The starting design is a 63-residue minibinder that lays two helices against a phosphoglycerate mutase family protein. Binding here is predicted in silico from a model's score for the interface, and the structures are likewise computed, not measured.

Target: MYLSCPHYLPLCREAHTSPDHAWRPPMLGGMGAPERIFMIRHGQSAANADTSIYNRVPDYRIPLTDSGVEQARIAGEDLRRKLDGEQVCVYVSPYLRAYQTLEAMNLGPLIERVIEEPRLREQDWANFQIAGEIEDQKELRNLYGHFFYRFREGESGSDVYDRVSSFMETLYRHWQKPTYAPNTLLVTHGLTMRLFCMRWFHWTVEYFESLNNPDNAELRTLIKNDDGQYSLDVPFSQWVPREVDDSVLHAPRMRF

Starting binder: MRKLTKEEFEDTLRYMQRFYDRFVENADDGDYDPEEIEQFARYFERQKRLLIEHYEKQQEEQQ

Co-folded model of the target and the binder:
Amino acid sequence: MYLSCPHYLPLCREAHTSPDHAWRPPMLGGMGAPERIFMIRHGQSAANADTSIYNRVPDYRIPLTDSGVEQARIAGEDLRRKLDGEQVCVYVSPYLRAYQTLEAMNLGPLIERVIEEPRLREQDWANFQIAGEIEDQKELRNLYGHFFYRFREGESGSDVYDRVSSFMETLYRHWQKPTYAPNTLLVTHGLTMRLFCMRWFHWTVEYFESLNNPDNAELRTLIKNDDGQYSLDVPFSQWVPREVDDSVLHAPRMRF
Amino acid sequence: MRKLTKEEFEDTLRYMQRFYDRFVENADDGDYDPEEIEQFARYFERQKRLLIEHYEKQQEEQQ
Repeated sequence: MYLSCPHYLPLCREAHTSPDHAWRPPMLGGMGAPERIFMIRHGQSAANADTSIYNRVPDYRIPLTDSGVEQARIAGEDLRRKLDGEQVCVYVSPYLRAYQTLEAMNLGPLIERVIEEPRLREQDWANFQIAGEIEDQKELRNLYGHFFYRFREGESGSDVYDRVSSFMETLYRHWQKPTYAPNTLLVTHGLTMRLFCMRWFHWTVEYFESLNNPDNAELRTLIKNDDGQYSLDVPFSQWVPREVDDSVLHAPRMRF
Repeated sequence: MRKLTKEEFEDTLRYMQRFYDRFVENADDGDYDPEEIEQFARYFERQKRLLIEHYEKQQEEQQ
């Protein structure tokens, strides 16, 4: 029998779960779920440091800075301590900066396998970006909202949400394999991390749109708790516009 | 304020509607509870209205 979203467990921190007649998705199998799912945003890229690089280099080829490599090395040391000898299955975005982040983390023998996963790539802004036009598009995105705004010839946040949903189905199947490691690592991008969590926890679009990116090379962890559900170790910070104290309207400021 | 091209407006509206239709159809399989579906529907209708109103106001100002 086909399930609409097998193995999906909506975990919302502090959210009310309806105990009465609410339908709940099937629980993950007891043997088919990792103890932890780590997600890391790539280290500082040349584009994070200077957006003019979009004029010269396609996004997927933009490399880490030296600082980005160092950030990734430090994150790798931290992850090795958290793993404490346990192995990890790695899924890495095909973008150069994600591969460089994984390489610099230097996880060595703790890696059971590495899978290149195109669904973990960043939102596509189109290959021919001009630095001045990036700011124009960001302004339009703030107006339309980060979830539905579609870059011309690129993707919207909702497109990324869809491919992350597809990827979760693949993860669920991989987790059923007896040889799968006790931990999963996703090496990916800021927007993709937030949308992965949005899909996993059933966050509202407004909440997703309120979130800042994690910092470069910042780790987030979904930790399996005793009841088999997962919780996020550290919440993402929320963007709060700085304004004079006159607003009593709680409509998201990303609109008009 | 940045101006929307007609193509950008029409593409955004079309893809928003496609996503919403798929979300509602898939939610019928019980993946989301009714409150979650309603919250998303309210967000969708609000964003659609704001997009249309912004574009129409922009077109009037170009007159």

The binder's Met16, Phe19, Phe40, Tyr43 and Phe44 gather around the target's Phe147 and Phe148. At the rim, binder Arg22, Asp31 and Arg46 form salt bridges with target Asp162, Arg199 and Glu206. All changes are to the binder, and any residue numbered above 63 belongs to the target.

## Design 1: position 40

We change Phe40 to Tyr, where the ring in helix 2 rests against Phe147 and Val205. Predicted binding is far weaker, and no reliable pose emerges. The added hydroxyl may be hard to bury in such a hydrophobic spot.

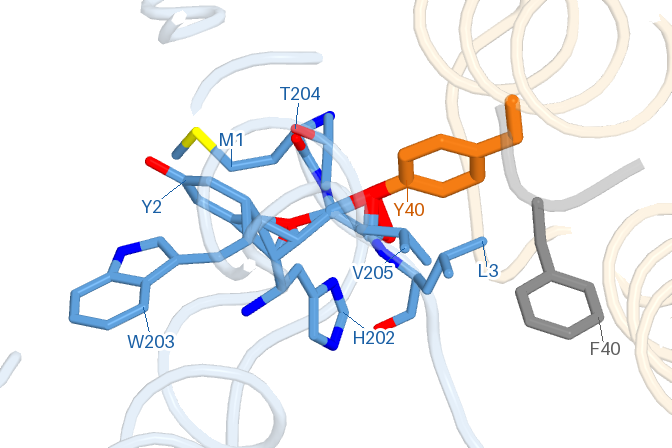
Phe40 to Tyr near target His202 to Val205, with the old side chain gray, the new one orange and the target blue. Throughout, dashed lines are the polar contacts of just the one model drawn; only those that persist from model to model count as bonds in the text.

## Design 2: position 39

Next is Gln39 to Ser, at a residue that only grazes Thr204. This design scores above the start and becomes the working design. Serine packs against Thr204 and hydrogen-bonds to Glu206 and the Val205 backbone. Its short side chain probably lets helix 2 settle closer, and in the shifted pose Phe40 also reaches Met198.

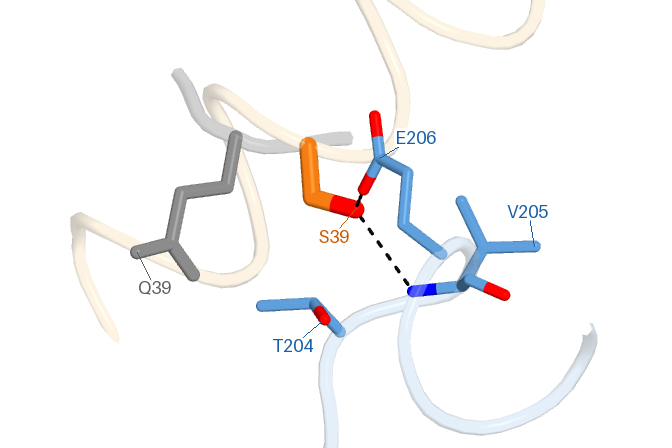
Gln39 to Ser with target Thr204, Val205 and Glu206.

## Design 3: position 15

Tyr15 to Phe removes the hydroxyl from a helix 1 ring lying against Arg150. Computed binding goes down, so tyrosine stays. Phenylalanine still touches Arg150, leaving the loss unexplained by contacts, though this charged edge may prefer a polar tip.

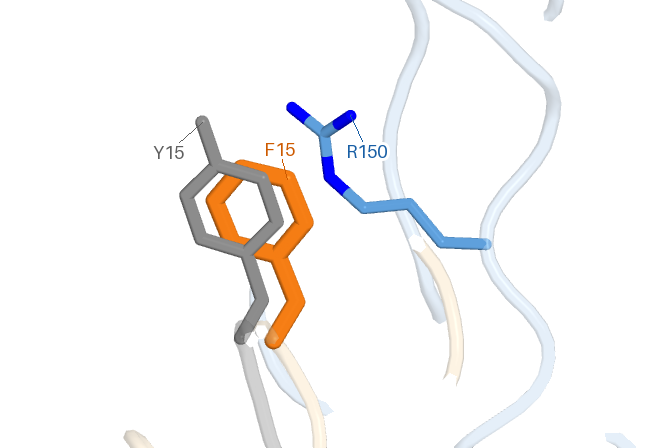
Tyr15 to Phe beside target Arg150.

## Design 4: position 7

Glu7 to Asn alters a helix 1 residue with no lasting target contact. The score is about level, and we keep glutamate. Asparagine finds no partner either, although the shifted pose brings binder Arg2 near the like-charged Arg152.

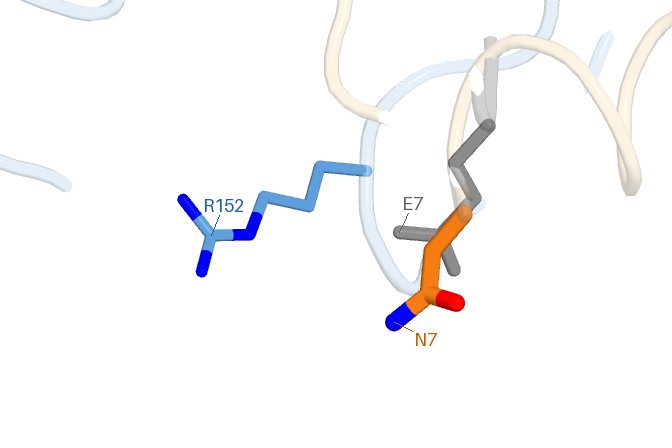
Glu7 to Asn, shown with target Arg152.

## Design 5: position 28

Asp28 to Pro falls at the end of helix 1, also without a steady target contact. Predicted binding is essentially unchanged, and aspartate remains. Proline stays clear of the target, while binder Asp31 meets target Trp23 to no evident benefit.

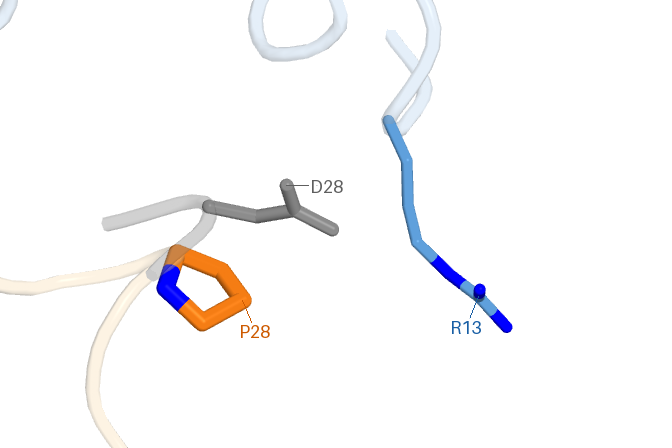
Asp28 to Pro, shown with target Arg13.

## Design 6: position 40

Phe40 to Met replaces a ring now touching Phe147, Tyr161, Met198 and Val205. The result is superior by the score, and Met40 is carried forward. Methionine keeps Phe147 and Val205, gives up the other two and reaches Phe148. A flexible hydrophobic chain may fit this patch more easily than a rigid ring.

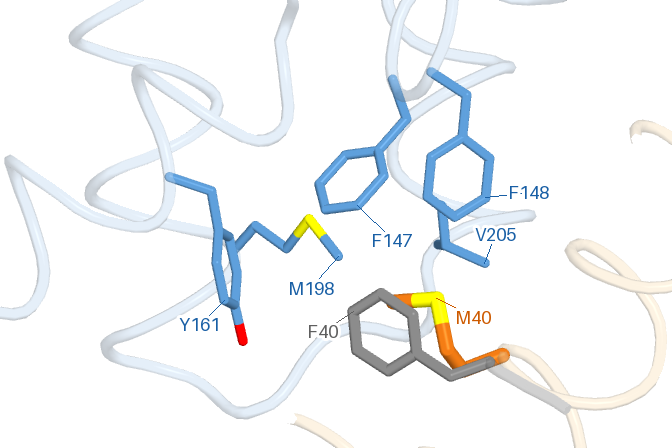
Phe40 to Met among target Phe147, Phe148, Tyr161, Met198 and Val205.

## Design 7: position 32

In the loop between the helices, we change Tyr32 to His, where tyrosine leans on Arg199. Computed binding holds steady, and the change is set aside. Histidine merely brushes Tyr161, Arg199 and His202, suggesting that the tyrosine's packing contributes little.

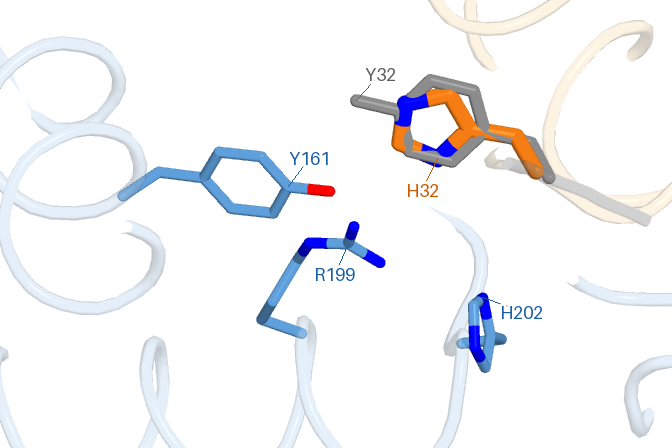
Tyr32 to His near target Tyr161, Arg199 and His202.

## Design 8: positions 36 and 39

Glu36 to Asp comes with Ser39 to Gln. The glutamate packs and hydrogen-bonds with His202, while the serine touches Thr204 and bonds to Glu206. The pair scores far below the working design. Asp36 retains its His202 contacts, but Gln39 loses the hydrogen bonds and Met40 leaves Phe148. Losing serine plausibly matters, given design 2, though the shorter acid may share the blame.

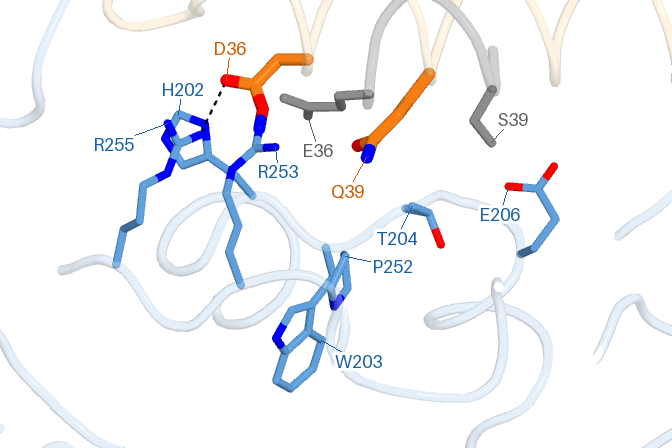
Glu36 to Asp and Ser39 to Gln near target His202, Thr204 and Glu206.

## Design 9: positions 2, 15 and 43

Here we combine Arg2 to Leu, Tyr15 to Lys and Tyr43 to Trp. Arg2 touches Asp136 but sits near Arg152, and Tyr15 rests on Arg150. Tyr43 covers Phe148, Val205, Glu206 and Glu209, hydrogen-bonding to the last.

Predicted binding is stronger, and all three enter the working design. Leu2 packs against Glu133, Gln137, Leu140 and Arg152 without the charge repulsion. Trp43 covers the same residues as tyrosine but bonds to Glu206, and Lys15 stays against Arg150 despite their like charges. Binder Arg46 also gains bonds to the backbone of Leu143 and Tyr144. Charge relief and a broader ring could both help, but no change can be credited separately.

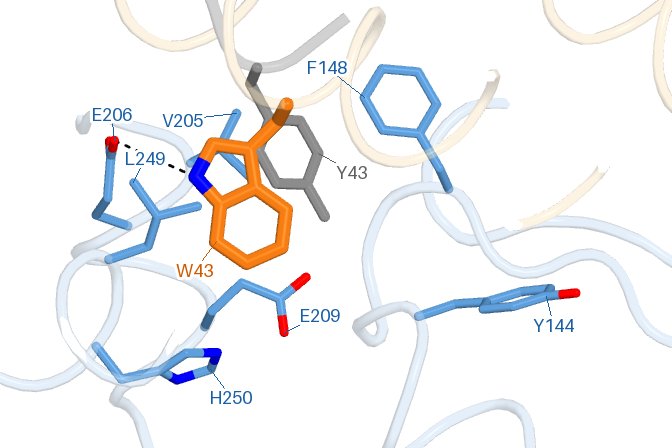
Tyr43 to Trp with target Phe148, Val205, Glu206 and Glu209.

## Design 10: position 40

Met40 to Phe puts the original ring where methionine contacts Phe147, Phe148 and Val205. Computed binding goes down sharply, with no dependable pose, so methionine stays. Phenylalanine was accommodated earlier, and perhaps the neighboring Trp43 and shifted pose now leave it too little room.

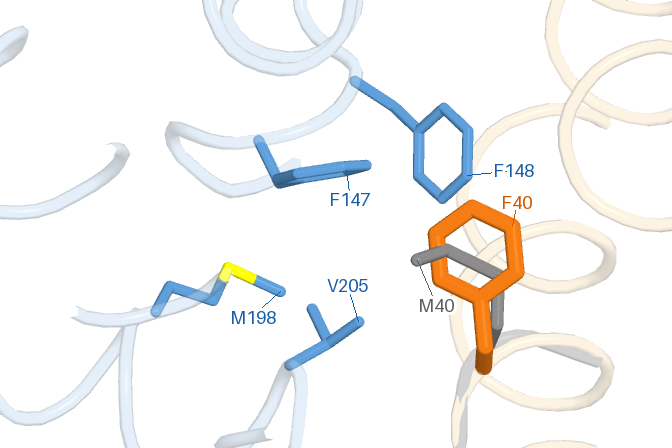
Met40 to Phe among target Phe147, Phe148, Met198 and Val205.

## Design 11: position 51

Leu51 to His changes a helix 2 residue that scarcely reaches Tyr144. It scores on a par with the working design and is not kept. Histidine makes equally faint contact, apparently offering the target nothing new.

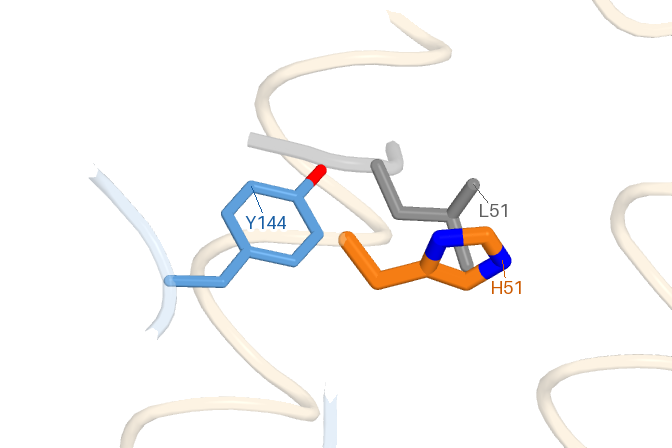
Leu51 to His beside target Tyr144.

## Design 12: positions 23, 30 and 35

The changes are Phe23 to Tyr, Gly30 to Ala and Glu35 to Ile. Phe23 skims Tyr161, Gly30 has no steady partner, and Glu35 lies against Thr204. Predicted binding hardly moves, and none is retained. Tyr23 and Ala30 add no contacts and Ile35 loosens from Thr204, consistent with these being peripheral positions.

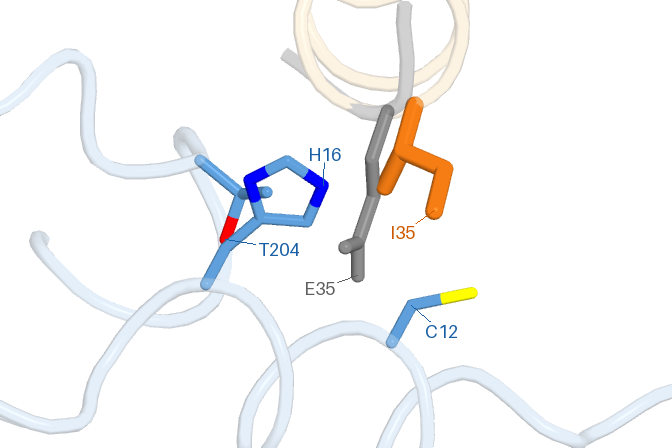
Glu35 to Ile near target Thr204.

## Design 13: positions 8, 22 and 36

Glu8 to Asp, Arg22 to Ile and Glu36 to Asp alter three polar contacts: salt bridges to Arg152 and Asp162, and the hydrogen bond to His202. This design is markedly inferior by the score and yields no trustworthy pose. Isoleucine cannot form a salt bridge, and the shorter acids may fall short of their partners. Asp36 also appeared in design 8, but is never tested alone.

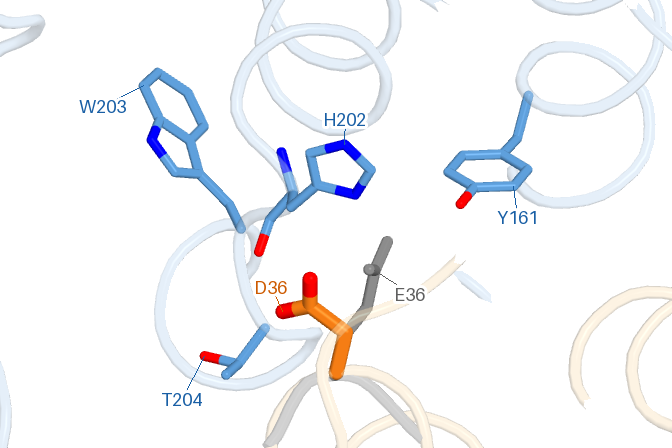
Glu36 to Asp near target Tyr161, His202, Trp203 and Thr204.

## Design 14: positions 47 and 51

We pair Gln47 to Ala with Leu51 to His. Gln47 packs against Tyr144 and Phe148, while Leu51 only grazes Tyr144. Computed binding goes up, and both join the working design. Ala47 keeps the Phe148 contact, and His51 now packs and hydrogen-bonds with Tyr144. Since histidine alone made no difference, trimming residue 47 seems necessary, perhaps making room for Tyr144 to meet it.

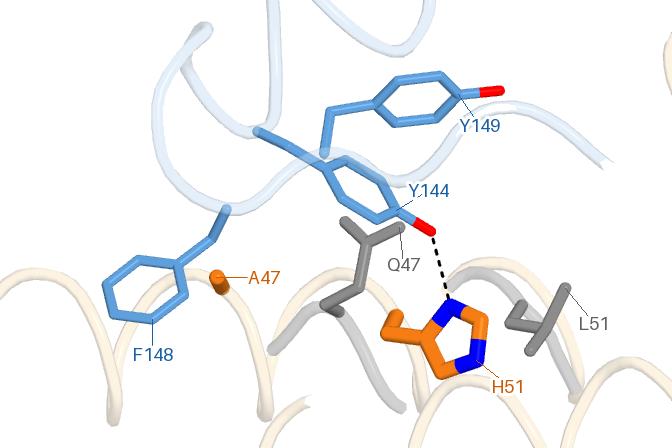
Gln47 to Ala and Leu51 to His with target Tyr144, Phe148 and Tyr149.

## Design 15: positions 3, 12 and 31

This design carries Lys3 to Ile, Thr12 to Glu and Asp31 to Phe. Lys3 bonds through its backbone to Arg152, Thr12 touches Arg150, and Asp31 lightly contacts Arg199 and His202. The score stays much the same, so we keep none. Ile3 preserves the backbone bond, Glu12 forms a salt bridge with Arg150, and Phe31 reaches target Ala22. These gains may be too exposed to count, or be offset as Met16 moves from Phe148 to Tyr144.

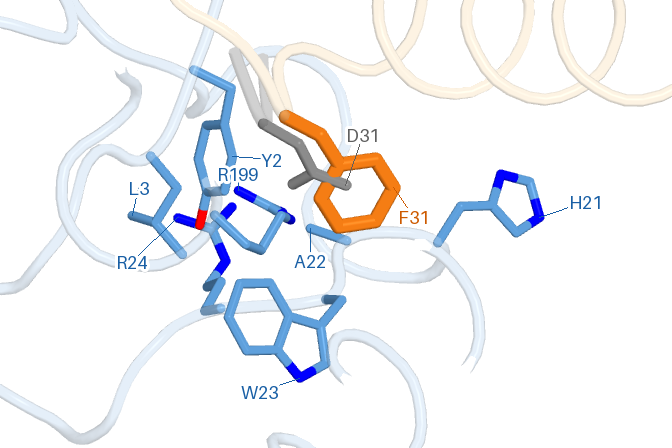
Asp31 to Phe near target Ala22, Trp23 and Arg199.

## Design 16: position 33

Asp33 to Pro changes a loop residue resting on His202. Predicted binding is comparable, and aspartate stays. Proline rests there too, so the contact does not appear to need a charge.

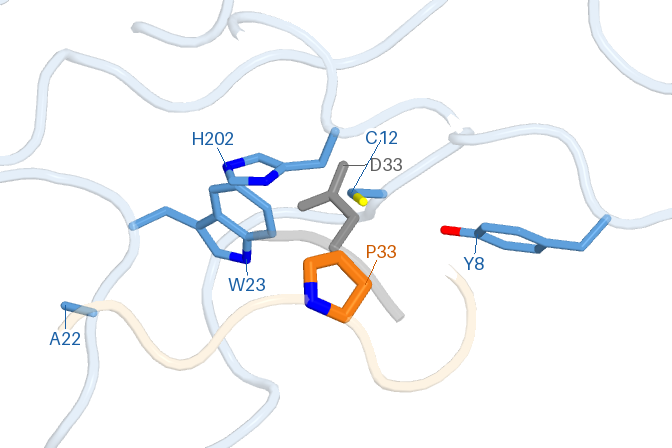
Asp33 to Pro beside target His202.

## What the target wants

Design 14 is the best overall, scoring far above the start with a confidently predicted interface. It carries Leu2, Lys15, Ser39, Met40, Trp43, Ala47 and His51.

Final binder: MLKLTKEEFEDTLRKMQRFYDRFVENADDGDYDPEEIESMARWFERAKRLHIEHYEKQQEEQQ

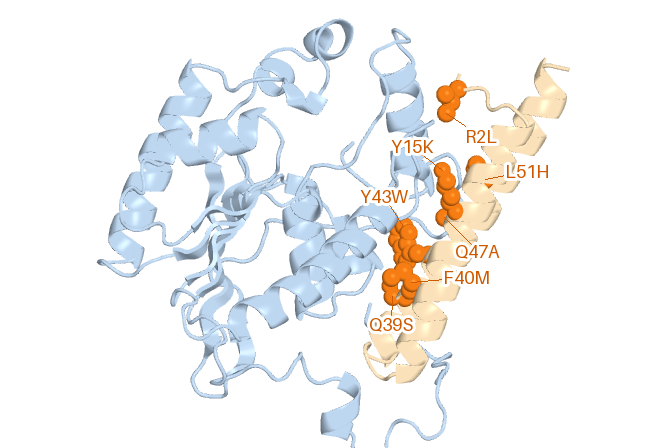
The final complex, with the target pale blue, the binder pale orange and the changed side chains as orange spheres.

The predictions favor a hydrophobic center over the target's Phe147, Phe148 and Val205, supplied by binder Met16, Phe19, Met40, Trp43 and Phe44. Position 40 does best with flexible methionine, and position 39 with a small serine that bonds to the Val205 backbone and Glu206. Around Tyr144, they favor a small residue at 47 together with histidine at 51. Leu2, Lys15 and Trp43 are supported only as a set.

At the rim, they favor keeping Glu8, Arg22 and Glu36 opposite Arg152, Asp162 and His202, although these were changed only in combination. The choices to avoid are tyrosine or phenylalanine at 40, glutamine at 39 and phenylalanine at 15. The changes tried at position 7 and from 28 to 33 offer little predicted gain.